Side-chain swaps in a minibinder for a DUF98 domain-containing protein

The target is a DUF98 domain-containing protein from Aquificota.

Target sequence: MGIFIEDLLNFGNLIDAELEIRLTGEELGKAYPDLNFDIRDGILRILTRKKVLFMSKSQEIRLSDADCTVRKDRETSRQWAFFKMLSRDGLEQVQKLEGFSREGEYLGIDVMKAVVLTDTYEKIPRQFRDKLLISRCKIGRDYLSVFFRFEK

Starting binder sequence: DLQRFRDIFLLFLLSIISIAESGNYEEFKEDFDKLEKDLNKFEKRFAKKLIKLVEKFKEKGISPKELLRKAHETAKKFDEKYENGDYKDF

Computed backbone of the complex, before any changes:
């Protein structure tokens, strides 16, 4: 049985590629329905509304993938991607939501909540789904790329 | 898109590993059918060769180790064909 796991790693090295799952702003919004997401030209925007007296005010957090890091929480197995904030309008509201965490100039997002809703994820055999480890993220022109390797 | 193409190959190889470990051929068939419907002709030719290997394994004509080795060789050959542009003939 251990031979098959080593063969999986060898197959990954065959194509010298990580598994890429792409997330549109709509797919992120399905995972976080209280927020709206817009991805444009390397910038991920998180849009919220704040009620002020008789009005709603739009708020926007702008994120880049500059120095983006990824982390797996050892206790919960939750996986975080941390994006540098270029603007913070709405941060107080967003950082309190489940699936969001602030570390200094970075906003951490549990992107796995959106990944598990994708068609690509559904095509992964069940025995390998809990072995997906985020290796990196990239903000593209109109989607967020989440790249995976498989954990031993 | 090269990344999409290699993602498809990785998903097929993961499915081969799954059948080599579990022996669940019905789940494998369903997984392959889901992948196959969106494939171009070059990708379908790759899938057909992998299906033939699985059928030989199911009939016990090859071992699990031989199945994985042959699947790896097939994937390597098709990756080289893609890099050489041979997919454009399909």

All structures and binding effects described here are predicted by computation, and none has been measured in a laboratory.

The first design carries R4D, in the binder's first helix, and the swap is predicted to be highly unfavorable for binding. R4 has no stable contact with the target, yet the variant cannot be placed reliably. One possible cause is the reversal of charge near the target's acidic E18 and E20, although the contacts do not establish this. The starting binder remains the current lead.

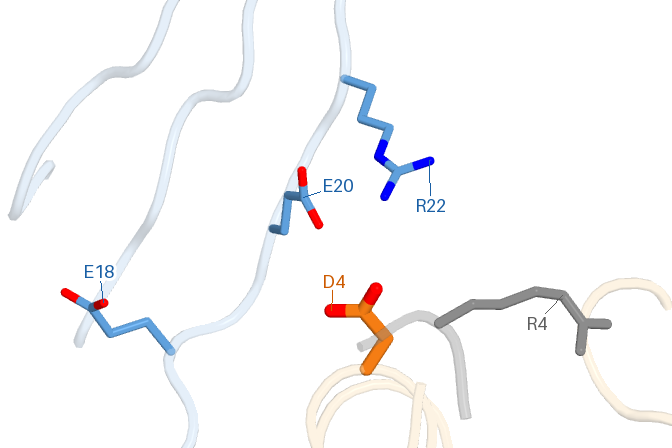
R4D laid onto the earlier pose near target E18, E20 and R22, with the old side chain in gray, the new one in orange and target residues in blue. Throughout, dashed lines are the polar contacts of just the one model drawn; the text counts only contacts that most of the models share.

The variant combining F9V in the first helix with L68I in the fourth is predicted to be a stronger binder than the current lead. Neither phenylalanine nor valine at binder position 9 touches the target consistently, and I68 rests against the target's F4 and D7 just as leucine does. The contacts therefore leave the gain unexplained. Both swaps are carried forward.

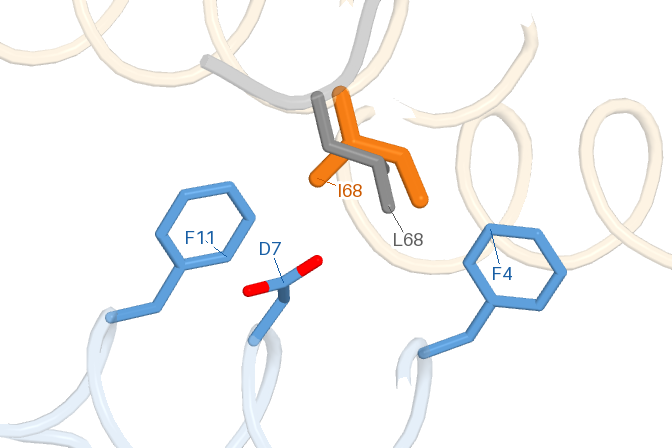
L68I beside target F4, D7 and F11.

For L14N with I17A, both in the first helix, computed binding deteriorates sharply. In the current lead, binder L14 lies against the target's L8, P125, F128 and F150, and binder I17 against L8 and F128. The variant has no dependable pose. A polar amide and a small methyl group probably cover this hydrophobic patch poorly, though their effects cannot be separated. Both swaps are dropped.

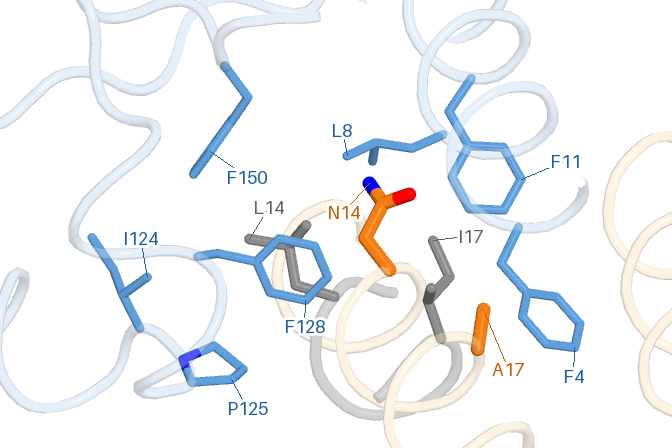
L14N and I17A laid onto the earlier pose, with target F4, L8, F11, I124, P125, F128 and F150.

With R6K, the binder is expected to bind the target less avidly. The arginine, in the first helix, leans on the target's I15, whereas lysine finds no lasting partner. Since both are positively charged, the difference may lie in arginine's longer reach and broad, flat guanidinium group. R6 stays.

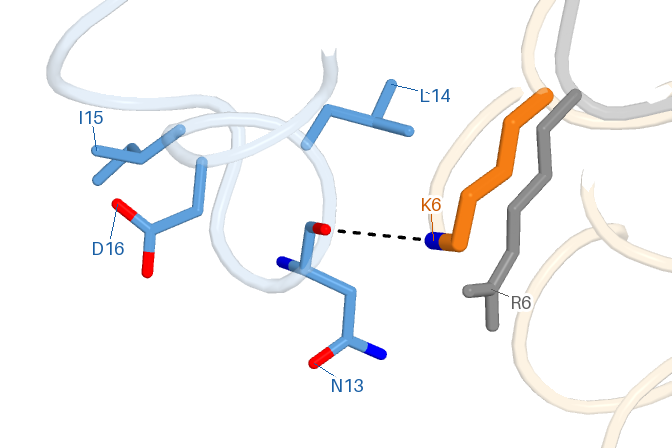
R6K near target N13, L14, I15 and D16.

When D1W and P64V are applied, modelled binding weakens greatly. D1, at the binder's amino terminus, forms a salt bridge with the target's R22, which uncharged tryptophan cannot replace. In the fourth helix, valine gives up the proline's contact with target F4, and binder D7 also loses its packing against target E20. The broken salt bridge is a plausible cause, but it is not tested alone, and neither swap is kept.

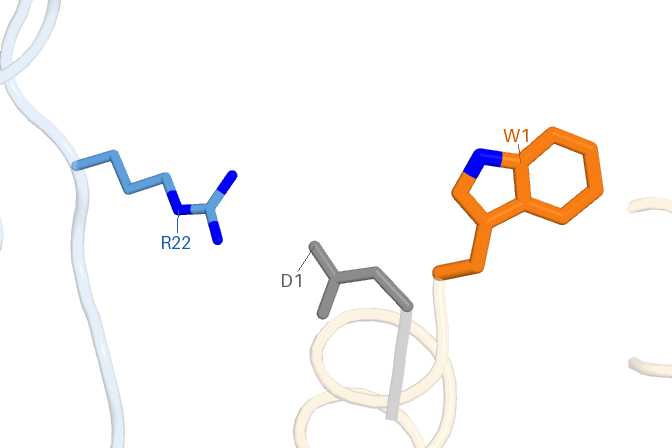
D1W near target R22.

The pair R4A and L10M, in the first helix, is predicted to be very unfavorable for binding. Binder L10 sits against the target's L19, while R4 has no regular partner, and the variant cannot be positioned with confidence. Flexible methionine may fit less well than a branched side chain. However, R4D alone also leaves the pose uncertain, so the loss of arginine could be sufficient. The current lead is unchanged.

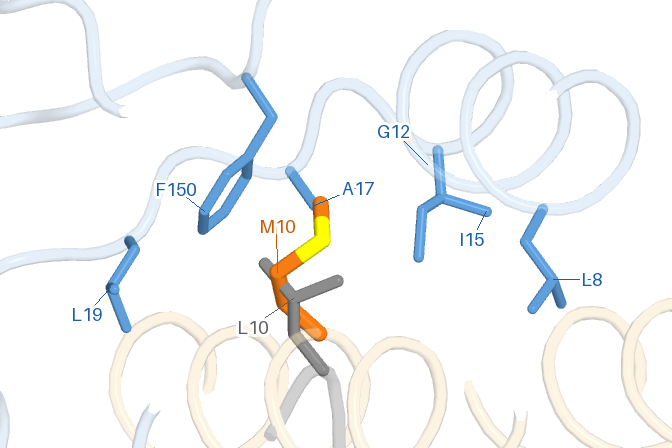
L10M among target L8, G12, I15, A17, L19 and F150.

The L10I variant is predicted to bind more strongly than the current lead. Isoleucine keeps the contact with the target's L19 and adds A17 and E18. It is as large and hydrophobic as leucine but branches closer to the backbone, a shape that seems to suit this surface, where a target loop runs into a strand. This design becomes the current lead.

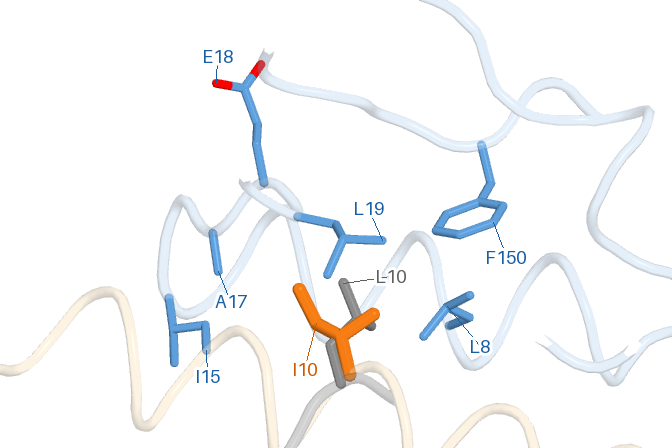
L10I among target L8, I15, A17, E18, L19 and F150.

For S15N in the first helix with K70E in the fourth, predicted binding improves. Binder S15 only grazes the target's P125, whereas the longer asparagine packs against it and hydrogen-bonds to the backbone of target K123. Position 70 stays out of contact. The binder also settles differently: its Q3, L13 and S18 gain packing on target F147, L8 and P125, respectively, while its R6 leaves I15 and A17 and its I10 leaves E18. The new hydrogen bond is an appealing explanation, but K70E may contribute. Both swaps are retained.

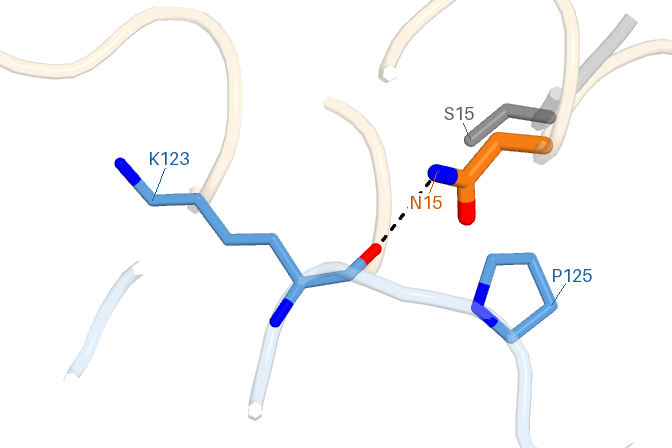
S15N beside target K123 and P125.

With S22N in the first helix and D33E in the second, the binder is expected to hold the target less tightly. N22 makes a hydrogen bond to the target's Q127 that serine does not, and position 33 has no consistent contact either way. Binder I17 and E21 gain target F4, and binder H72 gains F11, while binder Q3 loses F147. These changes do not readily explain the decline, and they show that an added hydrogen bond is no guarantee of a better design. The pair is discarded.

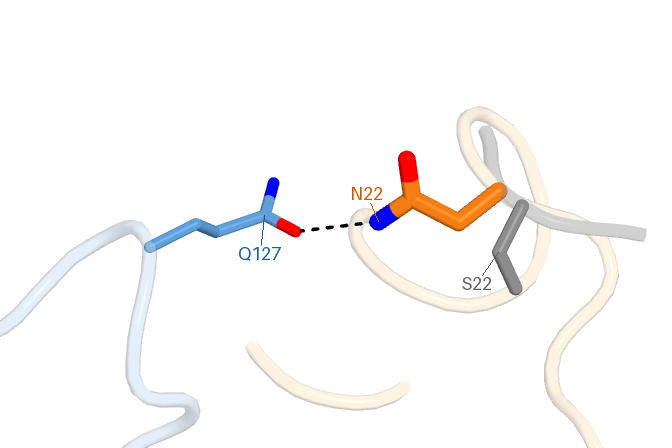
S22N beside target Q127.

When L11Q and E21R are made in the first helix, binding is expected to weaken severely. Binder L11 nestles against the target's L19 and K123, and binder E21 hydrogen-bonds to Q127, but no reliable pose emerges for the variant. Glutamine brings a polar group to a site suited to hydrocarbon, and arginine replaces a hydrogen-bond acceptor with a bulky donor. Either could be responsible, and neither is adopted.

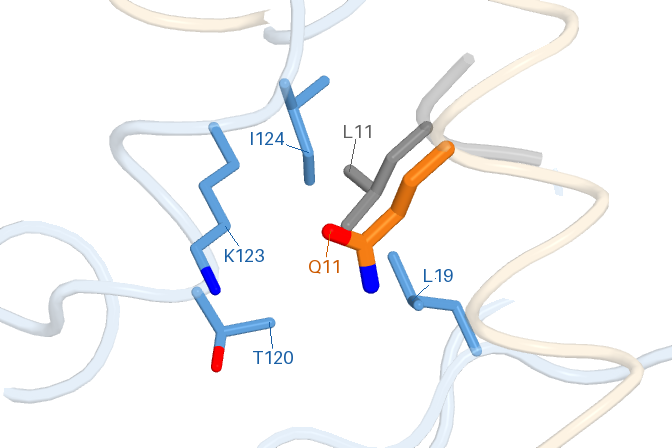
L11Q among target L19, T120, K123 and I124.

S18T in the first helix, together with L35F in the second, is computed to be unfavorable for binding. Threonine preserves serine's packing on the target's P125 and its hydrogen bond to Q127, and phenylalanine meets target K123 as leucine does. Yet the pose moves, bringing binder R6 to the target's I15 backbone and A17, and binder I17 to F4. Both new side chains are bulkier and may nudge the binder from a better fit. The current lead stands.

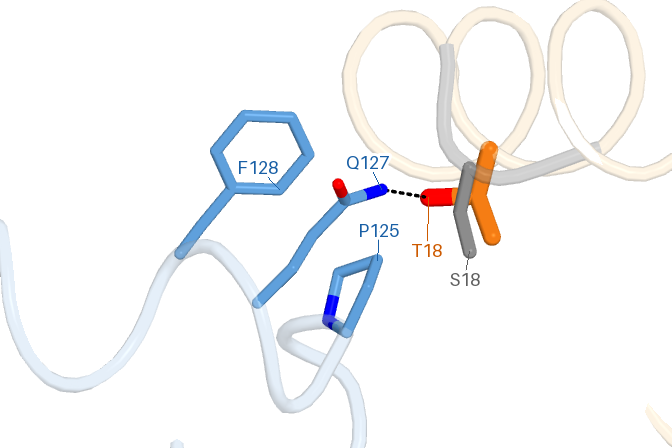
S18T near target P125, Q127 and F128.

The variant with R6L in the first helix and E83K in the fourth is predicted to be a weaker binder than the current lead. R6 now lies against the target's F11 and L14, and the shorter leucine only brushes L14. Binder E83 packs against and hydrogen-bonds to target N13, which lysine scarcely reaches. The binder also shifts, and its D1 loses the salt bridge to target R22. Both swaps loosen contact with the same target loop, so neither can be singled out, and both are set aside.

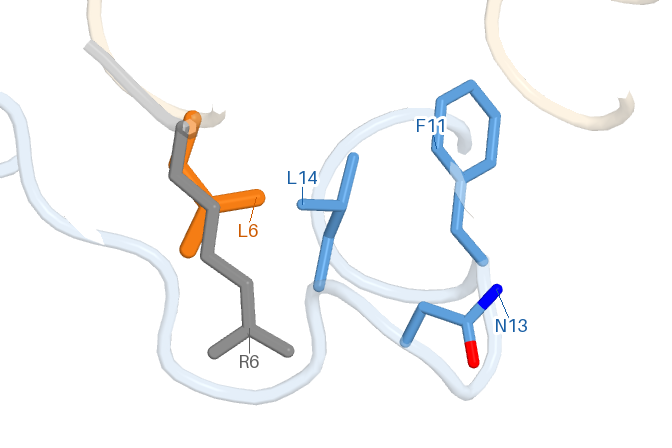
R6L near target F11, N13 and L14.

For D1S with Q3S, modelled binding deteriorates markedly. Serine at the binder's terminus loses the salt bridge to target R22 and merely skims F147. Q3, early in the first helix, hydrogen-bonds to the target's E18 backbone and packs against E20 and F147, none of which serine maintains. In the altered pose, binder D7 loses its packing on target E20, although binder H72 gains F11. Short, neutral side chains appear unable to anchor this end of the helix. D1 and Q3 remain.

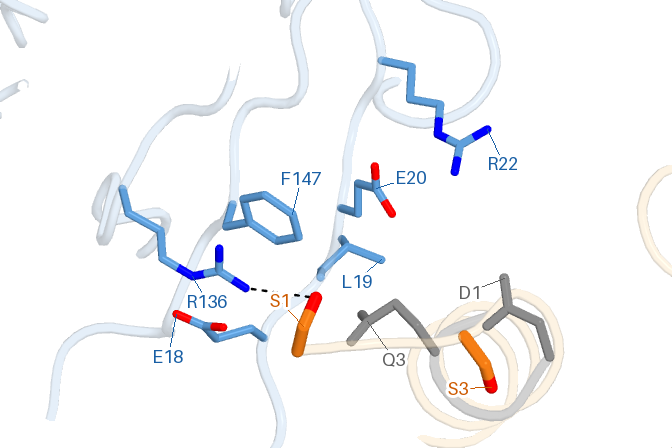
D1S and Q3S with target E18, L19, E20, R22, R136 and F147.

With A20V, the binder is expected to bind much as before. Neither residue at this first-helix position engages the target persistently, so the extra hydrophobic bulk seems to have little to act on. Binder Q3 loses its contact with target F147 at no evident cost. The swap is not carried forward.

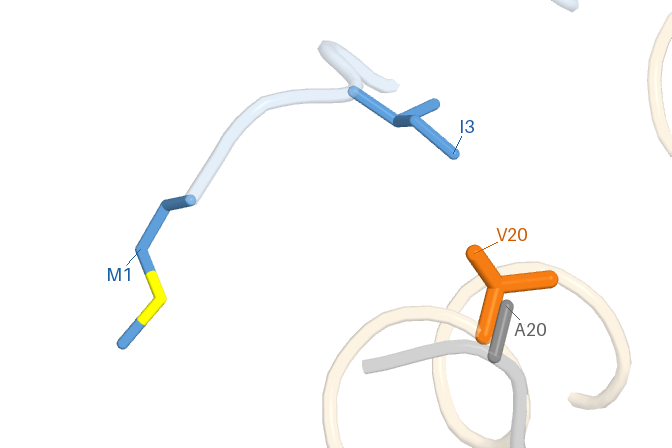
A20V near target M1 and I3.

When I17T and P64T are applied, predicted binding persists essentially unchanged. In the first helix, T17 keeps isoleucine's contact with the target's F128 but loses L8. In the fourth, T64 reaches target F4, which the proline no longer does in the current lead. The loss and gain may offset each other, or both may be minor. The current lead is kept.

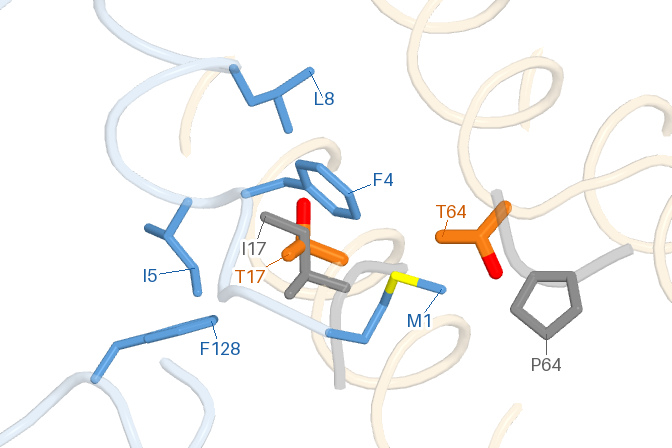
I17T and P64T with target M1, F4, I5, L8 and F128.

R6K, now made in the current lead, is again predicted to be unfavorable for binding. Lysine trades arginine's packing on the target's F11 and L14 for a contact with A17 and a hydrogen bond to the I15 backbone. Binder E21 gains target F4, but the salt bridge between binder D1 and target R22 disappears, as it does in the design containing R6L. Arginine may help seat the start of the helix in a way that charge alone does not, and it is retained.

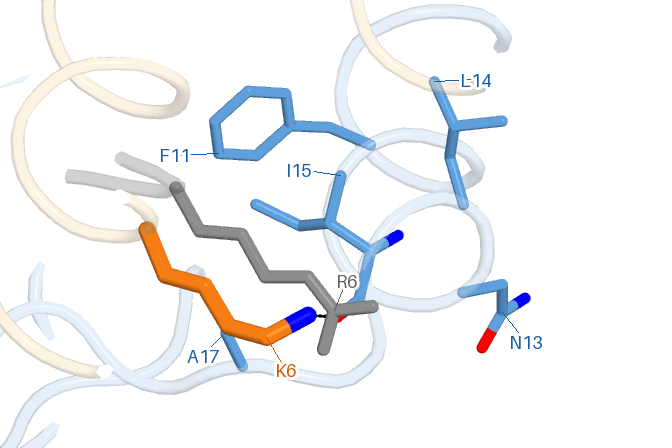
R6K near target F11, N13, L14, I15 and A17.

The L11N variant is predicted to be a far weaker binder than the current lead. Where leucine packs against the target's L19 and K123, asparagine makes only glancing contact with L19, T120 and I124. The pose changes, and the hydrogen bonds from binder N15 to target K123 and from binder E21 to target Q127 are lost. New packing of binder I17 and E21 on target F4, and of binder I68 on target D7, does not compensate. This single swap suggests that position 11 needs a hydrophobic side chain, consistent with the design containing L11Q. It is not kept.

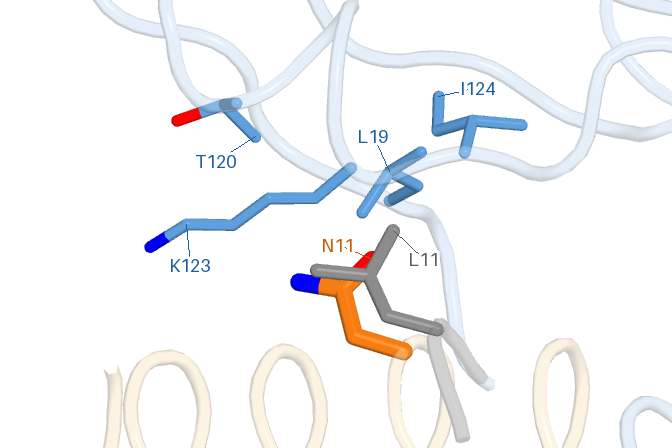
L11N among target L19, T120, K123 and I124.

The best design overall carries F9V, L10I, S15N, L68I and K70E. It is predicted to bind far better than the starting binder, with a confidently modelled interface.

Final binder sequence: DLQRFRDIVILFLLNIISIAESGNYEEFKEDFDKLEKDLNKFEKRFAKKLIKLVEKFKEKGISPKELIREAHETAKKFDEKYENGDYKDF

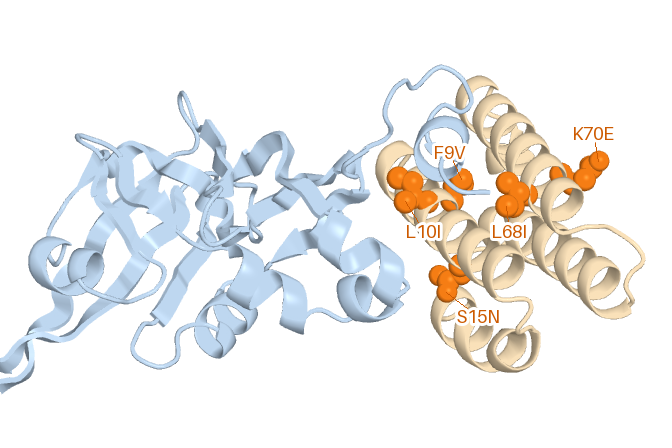
The final complex, with the target in pale blue, the binder in pale orange and side chains that differ from the start as orange spheres.

The predictions favor a binder whose first helix lays branched hydrophobic side chains along the target. Binder I10, preferred to leucine, meets target L9, F11, A17 and L19, while binder L11 covers L19 and K123. Binder L14 and I17 together cover target L8, P125, F128 and F150, and binder V9 and L13 meet F11. The supporting helices add binder I68 and H72 against target L8, K76 and D79 against F11, and L35 against K123.

Around this core, the favored design has polar anchors of suitable length: an acid at binder position 1 for target R22, glutamine at 3 for the E18 backbone, and asparagine at 15 for the K123 backbone. Binder D7 bonds to the target's E20 backbone, S18 and E21 to Q127, and E83 to N13, while binder K34 forms a salt bridge with target E122. Arginine is preferred at binder position 6 and also at 4, where the contacts offer no reason.

The predictions argue most directly against asparagine at binder position 11, lysine at 6 and aspartate at 4. On the weaker evidence of paired swaps, they also discourage removing the terminal acid, stripping hydrophobic bulk from 14 and 17 together, and enlarging 18 and 35 together. Valine at 20 and the threonine pair at 17 and 64 are tolerated but bring no predicted gain.